Designing a small helical binder for a cold-shock domain protein

The site on this cold-shock domain (CSD) protein poses a problem of mixed chemistry. Aromatic rings lie exposed on its beta strands, with charged loops around them, so a binder has to cover an oily patch while accommodating the polar groups at its rim. All structures and outcomes here are model predictions, and experiments might show something different.

The target sequence: MASGKVNWFNNAKGFGFLRVEGYEEDIFVHYSQIEMEGYKTLKAGQLVQFEKIVEGRKGKQAERVSPATTPATDEPLAMTAQKEETA

The starting binder, 79 residues long: SNMSPAERLAFLMRIIRLMMRYPEFAEVAREVYRMVLEAGGYPEDAPFWRATLIDRLSKKTGKSPDEIDAILERIGREQ

Predicted starting complex, target first:
């Protein structure tokens, strides 16, 4: 499990790019690889985790992408806010 | 699944139109078009190539990804 930050994501078209430490290029993310409950949406600056980066003739893309912070229930991210102090 | 000859022509015409209408996009458009051809031009790869085009154009021009996407949408509708 590795982590990255959303550079941009177009929710209407279902694709975008991540910035990942250790990579000079942005890493492609497609809607079909997003694992989250409810809306499969990402926002610029959002922290995510992913299973692996796949390389092929098309370039690098992230597989099985999810929010880095799992919602506890209906809580917004701010309700779980103590996490940033442990970074 | 292979792209039909008509689909390949339509895709090429969109790239050419982009290059002619937006000269500052031309270098990136040529690069991405070459990459598409080298990968075989499969229709199922289109989301990746559109995203790549947007990302590279955004970095090259300073325009936001949303602005680039809007430009591509307009060109695609104009035939």
């Amino acid at each position: 499990m590795a982590s990255g930050k959303v550079n941009w994501f177009n929710n209407a078209k279902g694709f975008g790019f991540l910035r990942v430490e250790g990579y000079e290029e942005d890493i492609f993310v497609h809607y079909s690889q997003i694992e989250m409950e409810g809306y499969k949406t990402l926002k610029a600056g959002q922290l995510v985790q992913f299973e692996k980066i796949v390389e092929g003739r098309k370039g690098k893309q992230a597989e099985r992408v999810s929010p880095a912070t799992t919602p506890a229930t209906d809580e917004p991210l701010a309700m779980t806010a103590q996490k940033e102090e442990t970074a | 699944s292979n792209m039909s000859p008509a689909e390949r022509l339509a895709f090429l015409m969109r790239i050419i139109r982009l290059m002619m209408r937006y000269p500052e996009f031309a270098e990136v458009a040529r690069e991405v078009y070459r990459m598409v051809l080298e990968a075989g031009g499969y229709p199922e790869d289109a989301p990746f190539w559109r995203a790549t085009l947007i990302d590279r154009l955004s970095k090259k021009t300073g325009k936001s990804p949303d602005e680039i996407d809007a430009i591509l949408e307009r060109i695609g509708r104009e035939q």

The binder's third helix lies across the target's aromatic residues W8, F15, F17 and F28, and its fourth helix reaches the target's N10 and K13. Each variant is made from, and compared with, the best design so far, called the parent sequence. Replacements are always in the binder.

A39E/A51Q/I54M comes out far behind in the prediction. In the parent sequence, A51 sits against the target's F15, F17 and F28, I54 covers W8 and F15, and A39, in the second helix, grazes R57. The variant cannot be placed reliably on the target. Polar glutamine may fit poorly among the rings, but its effect cannot be separated from the other replacements.

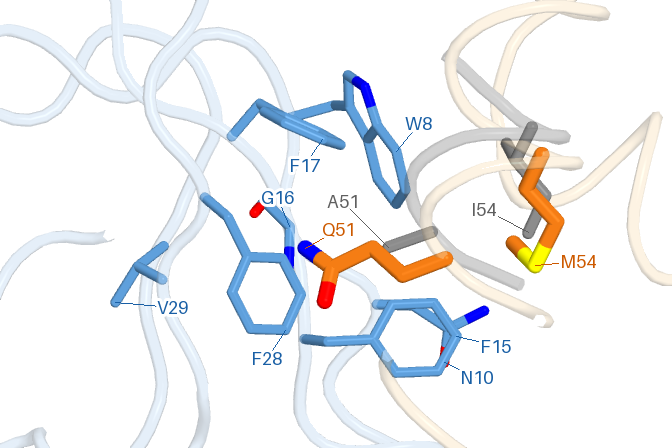
A51Q and I54M overlaid on the parent pose near target W8, F15, F17 and F28, with old side chains gray, new ones orange and target residues blue. Each close-up shows one of several predicted models, with close polar atoms joined by dashes; a bond that most other predictions lack is treated as absent in the text.

P65F is predicted to weaken binding. At this fourth-helix position, phenylalanine touches the target's W8 just as proline does. Elsewhere, binder R56 gains a salt bridge to target E25, while P47 loses target H30 and R50 loses K13 and F15. The bulkier ring may shift how the binder sits.

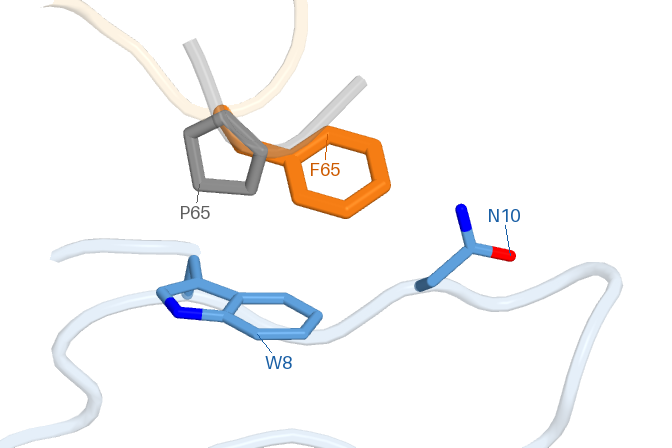
P65F with target W8 and N10.

For R50E/A51W/I54H, predicted affinity is much lower. R50 originally lies against the target's K13 and F15, and glutamate might seem a better neighbor for that lysine. However, the variant also brings a very large ring to position 51 and a polar one to position 54, plausibly disrupting the fit over the aromatic patch. No dependable pose emerges.

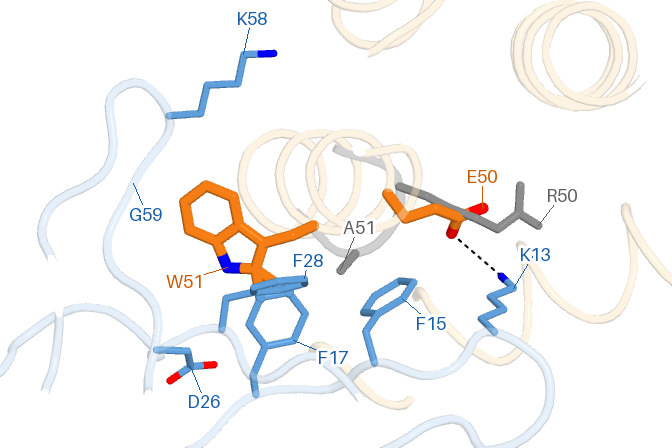
A51W and R50E with target K13, F15, F17 and F28.

P47F/D55P/K59R falls far behind in the prediction, and its placement is uncertain. In the parent sequence, P47 touches the target's F15 and H30, D55 hydrogen-bonds to W8, and K59 forms a salt bridge with D26. Proline at 55 cannot make that side-chain hydrogen bond and could kink the third helix, making it a likely contributor.

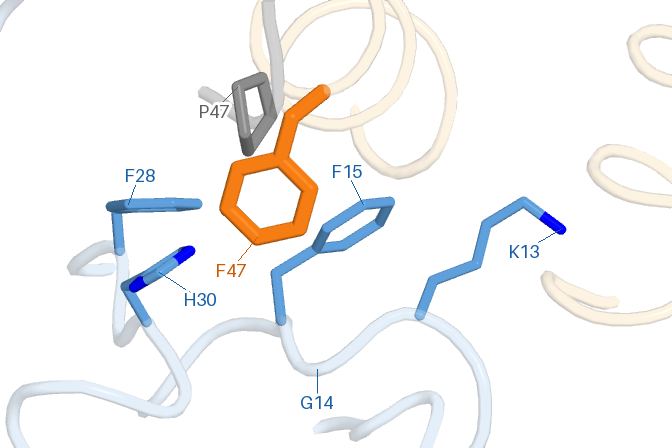
P47F overlaid on the parent pose near target F15, F28 and H30.

A39L/F48H/A51S is predicted to weaken binding sharply, with no trustworthy pose. Binder F48 normally rests against the target's F28 and K58. Histidine there and serine at 51 both add polarity over the aromatic patch, which may make burial costly. The part played by leucine at 39 is unknown.

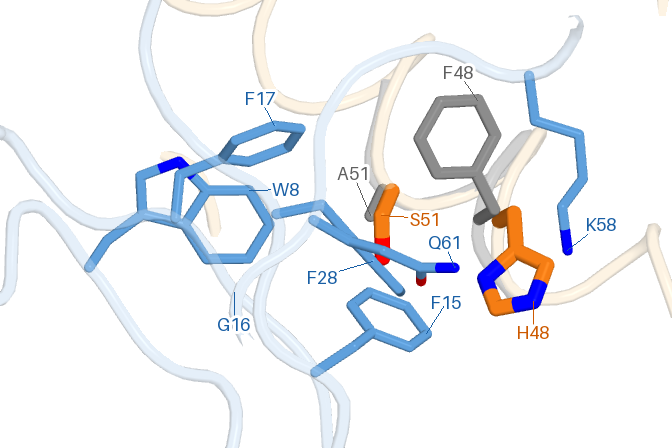
F48H and A51S overlaid on the parent pose near target F15, F17, F28 and K58.

With I54K alone, predicted affinity drops steeply and the binder has no well-defined position. Isoleucine supplies a branched hydrocarbon surface to the target's W8 and F15. Lysine is flexible and carries a charge that prefers water, so this result suggests that position 54 needs a nonpolar side chain.

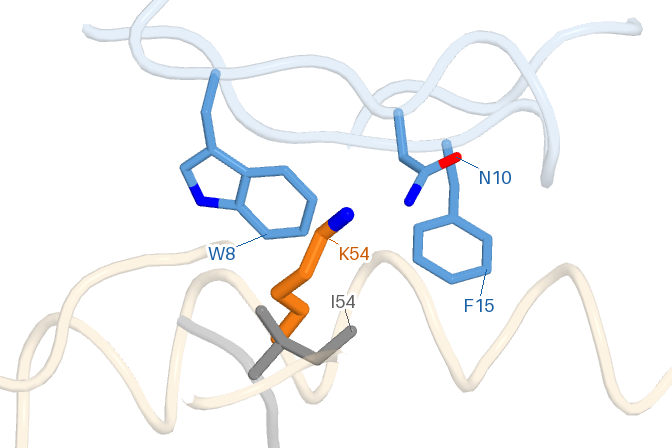
I54K overlaid on the parent pose near target W8, N10 and F15.

D45E/F48H/K59R comes out behind in the prediction. The parent's D45 and K59 form salt bridges with the target's K58 and D26, respectively, and both replacements keep the charge while changing the reach. Histidine again displaces the phenylalanine beside target F28. The pose is too uncertain to show which change matters.

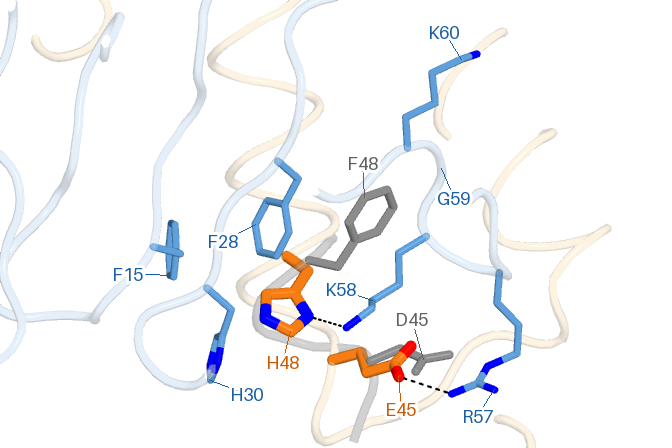
F48H and D45E with target F28, R57 and K58.

The prediction puts A39Q/K59P/E73R far behind, again without a reliable pose. Glutamine enlarges a side chain that only brushes the target's R57. Proline removes the charge paired with target D26, and arginine reverses the one paired with target K13. Losing those attractions, or straining the helix with proline, could account for the result.

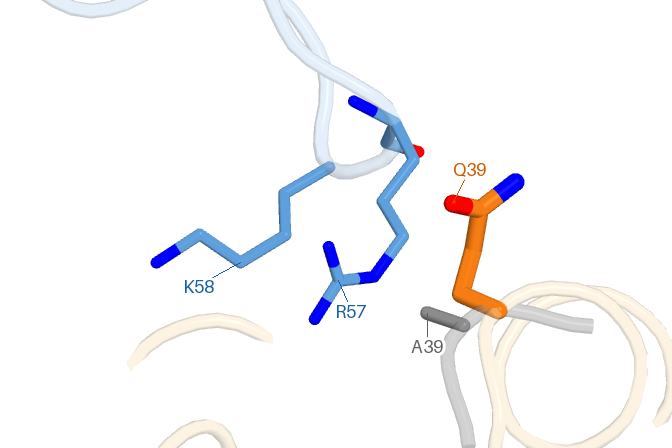
A39Q overlaid on the parent pose near target R57 and K58.

F48Q is predicted to weaken binding greatly, and the complex becomes ill-defined. Phenylalanine offers a broad nonpolar face to the target's F28 and to the hydrocarbon stem of K58, which an amide cannot match. This single replacement supports the idea that polarity at 48 also hurts the histidine variants.

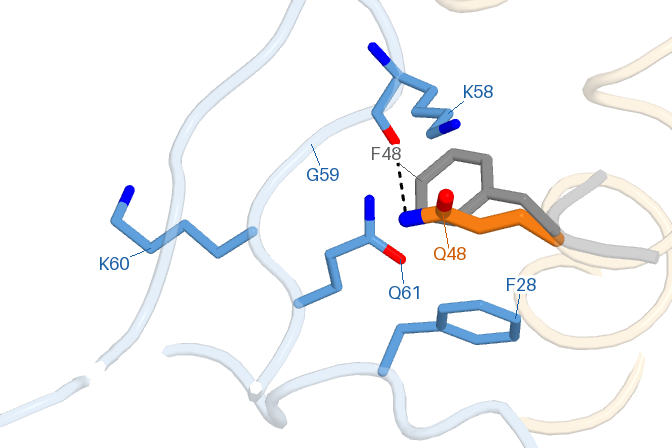
F48Q with target F28, K58 and K60.

F11R comes out ahead in the prediction and is carried forward in the parent sequence. Neither side chain at this first-helix position makes steady contact with the target. An effect on the binder's own fold or overall charge is possible, but the contacts offer no explanation.

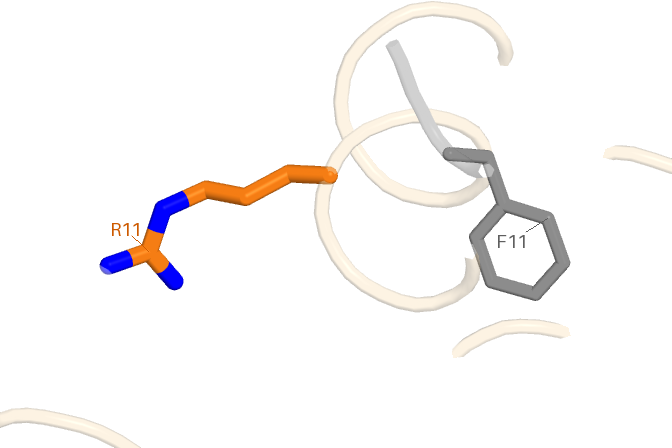
F11R, with no target residue close enough to draw.

Predicted affinity is much lower for S4T/Y42R/D55N. Position 4 is away from the interface. In a binder loop, R42 keeps the tyrosine's contact with target R57 but brings like charges together. N55 removes a negative charge beside target D26 and hydrogen-bonds to both D26 and W8. Despite that attractive local chemistry, binder P47 loses target F15, and R50 loses K13 and F15.

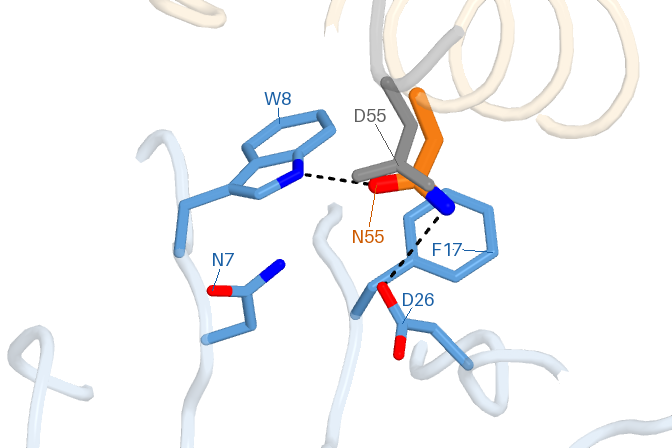
D55N with target N7, W8, F17 and D26.

R77A also lands far behind in the prediction. Neither arginine nor alanine at this fourth-helix position touches the target steadily, so the contacts leave the loss unexplained.

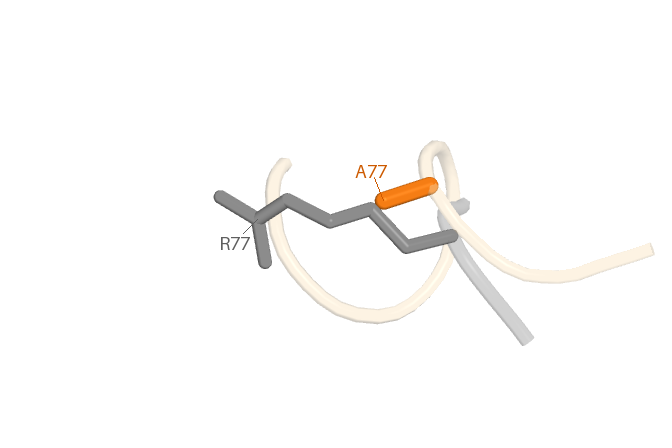
R77A, with the parent binder overlaid on the new pose and no target residue close enough to draw.

Y42H is predicted to weaken binding substantially. Histidine still touches the target's R57, and binder D55 gains a hydrogen bond to target N7 and a contact with D26. Meanwhile, P47 and R50 both lose target F15, and R50 loses K13. The third helix may be settling differently, at the expense of its hold on F15.

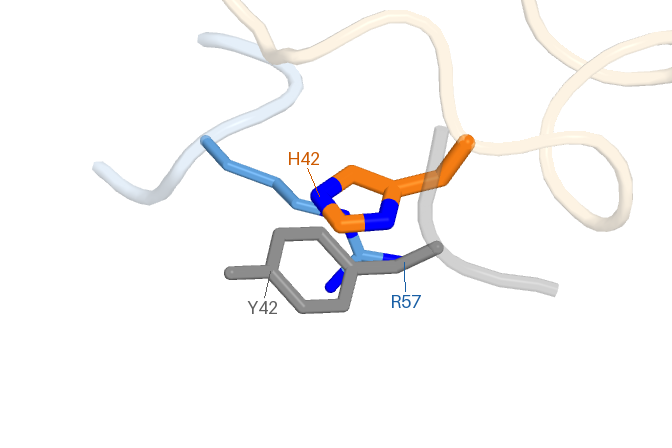
Y42H with target R57.

For A26G/Y42R/D55N, predicted affinity is far below that of the parent sequence. R42 again meets the target's R57, N55 bonds to W8 and D26, and the same P47 and R50 contacts disappear. Binder position 26 has no steady target contact, although glycine could loosen the second helix.

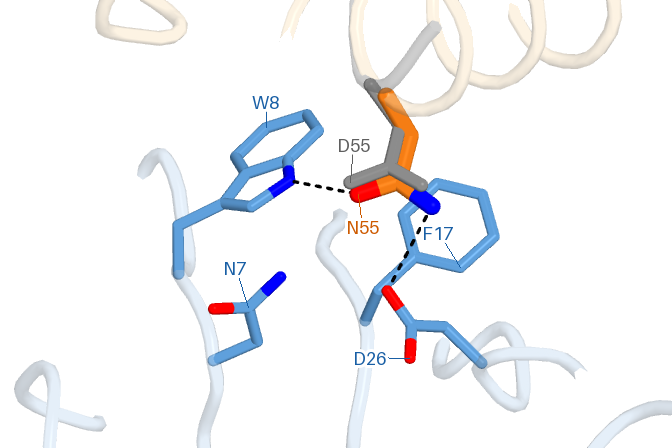
D55N with target N7, W8, F17 and D26.

L12N/Y42R/D55N is predicted to strengthen binding, and all three replacements enter the parent sequence. R42 and N55 make the same contacts as in the earlier variants containing them, but now P47 and R50 keep their hold on the target's F15. Position 12, in the first helix, makes no steady target contact. Comparison with those variants suggests that N12 helps indirectly, perhaps by adjusting the helical bundle, though it is never tested alone.

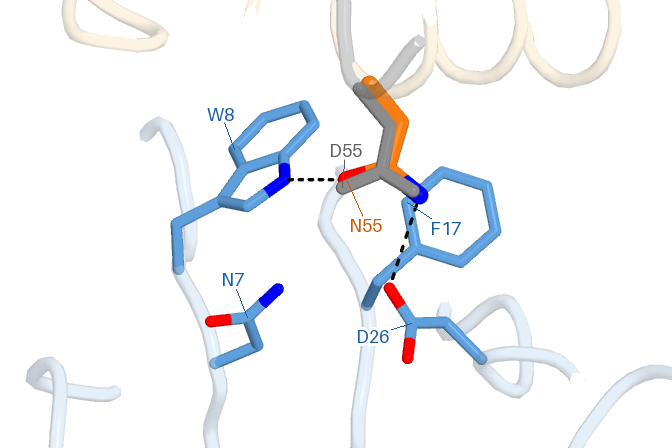
D55N with target N7, W8, F17 and D26.

D69S comes out far behind in the prediction. From the fourth helix, aspartate hydrogen-bonds to the target's N10 and forms a salt bridge with K13. Serine, shorter and uncharged, only skims them. Being polar is apparently not enough here, where reach and negative charge both seem useful.

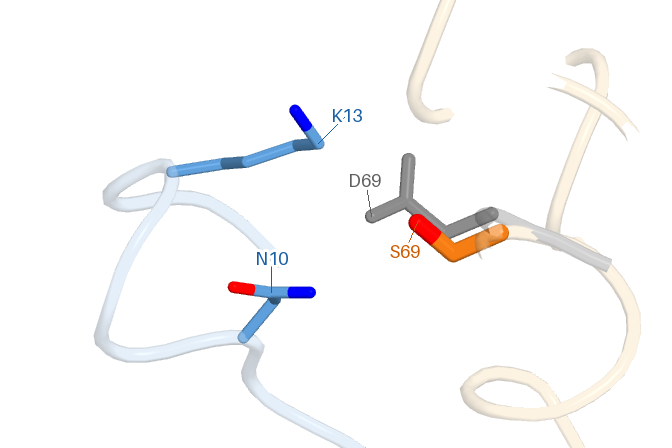
D69S with target N10 and K13.

N55F sharply lowers predicted affinity and leaves the pose unresolved. Asparagine lies against the target's W8 and F17 while hydrogen-bonding to W8 and D26. Phenylalanine might look suited to aromatic neighbors, but it cannot make those bonds and may be too large.

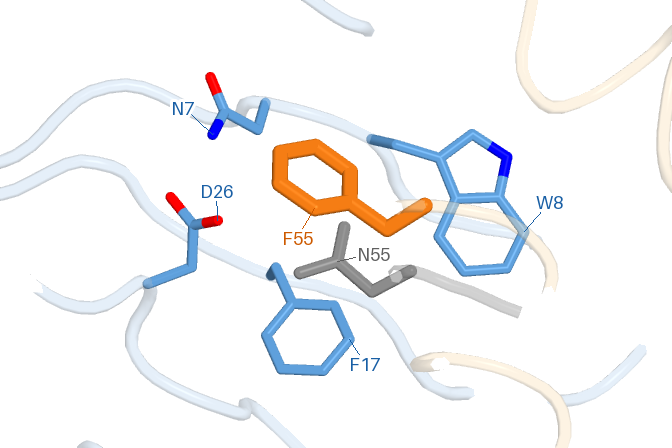
N55F with target N7, W8, F17 and D26.

D45I/F48V/N55L is predicted to weaken binding severely, with no credible placement. Isoleucine removes the charge that pairs with the target's R57 and K58 in this parent, valine offers F28 less surface, and leucine cannot hydrogen-bond to W8 or D26. Any of these could contribute, even though every new side chain is hydrophobic.

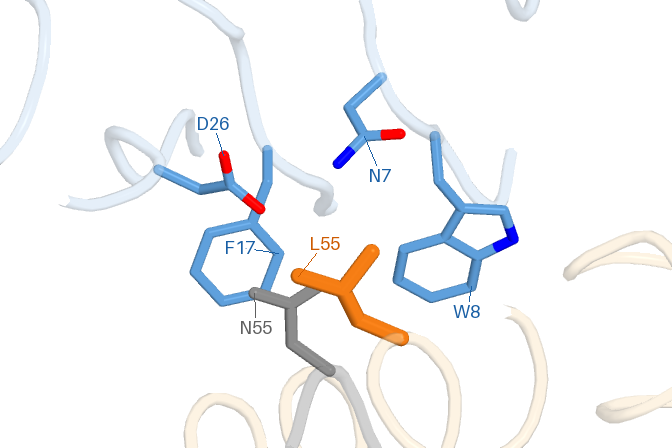
N55L with target N7, W8, F17 and D26.

S4T/M19A/R77A comes out ahead in the prediction and is carried forward. None of these positions, in the opening loop, first helix and fourth helix, contacts the target steadily, and binder E44 loses a salt bridge to target R57, so contacts do not explain the gain. S4T and R77A both appear in earlier unfavorable variants, which suggests that their effects depend on the surrounding sequence.

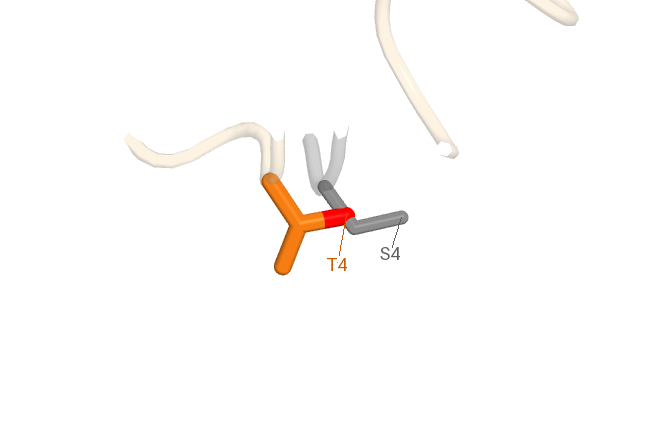
S4T, with no target residue close enough to draw.

The best design overall carries S4T/F11R/L12N/M19A/Y42R/D55N/R77A. It comes out far ahead of the starting binder in the prediction, and its interface is modelled with confidence.

Its sequence: SNMTPAERLARNMRIIRLAMRYPEFAEVAREVYRMVLEAGGRPEDAPFWRATLINRLSKKTGKSPDEIDAILERIGAEQ

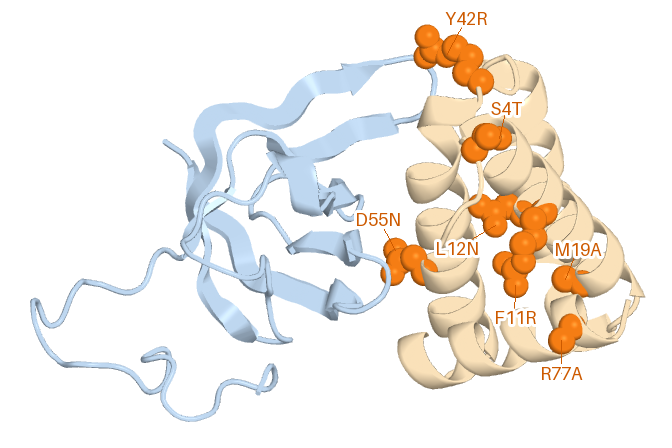
The final complex, with the target pale blue, the binder pale orange and side chains that differ from the start as orange spheres.

The predictions favor a binder whose third helix covers the target's aromatic patch with well-fitted nonpolar side chains. The clearest cases are binder F48 against target F28 and K58, and I54 against W8 and F15. Small A51 among the rings and P47 beside F15 and H30 complete the fit, although both are changed only in combinations. Binder position 55 appears to need a compact hydrogen-bonding group, with asparagine serving both target W8 and D26, and position 65 does better with proline than with a bulky ring.

At the rim, the predictions favor complementary charges, above all binder D69 at target N10 and K13. Binder E73, D45 and K59 pair with target K13, K58 and D26, respectively, though their individual worth is untested. The changes to avoid are polar or charged groups at 48 and 54, large hydrophobic groups at 55, loss of the carboxylate at 69, and probably proline within the third helix's later turns. Changes away from the interface can help or hurt, and the favored designs keep binder P47 and R50 against the target's F15.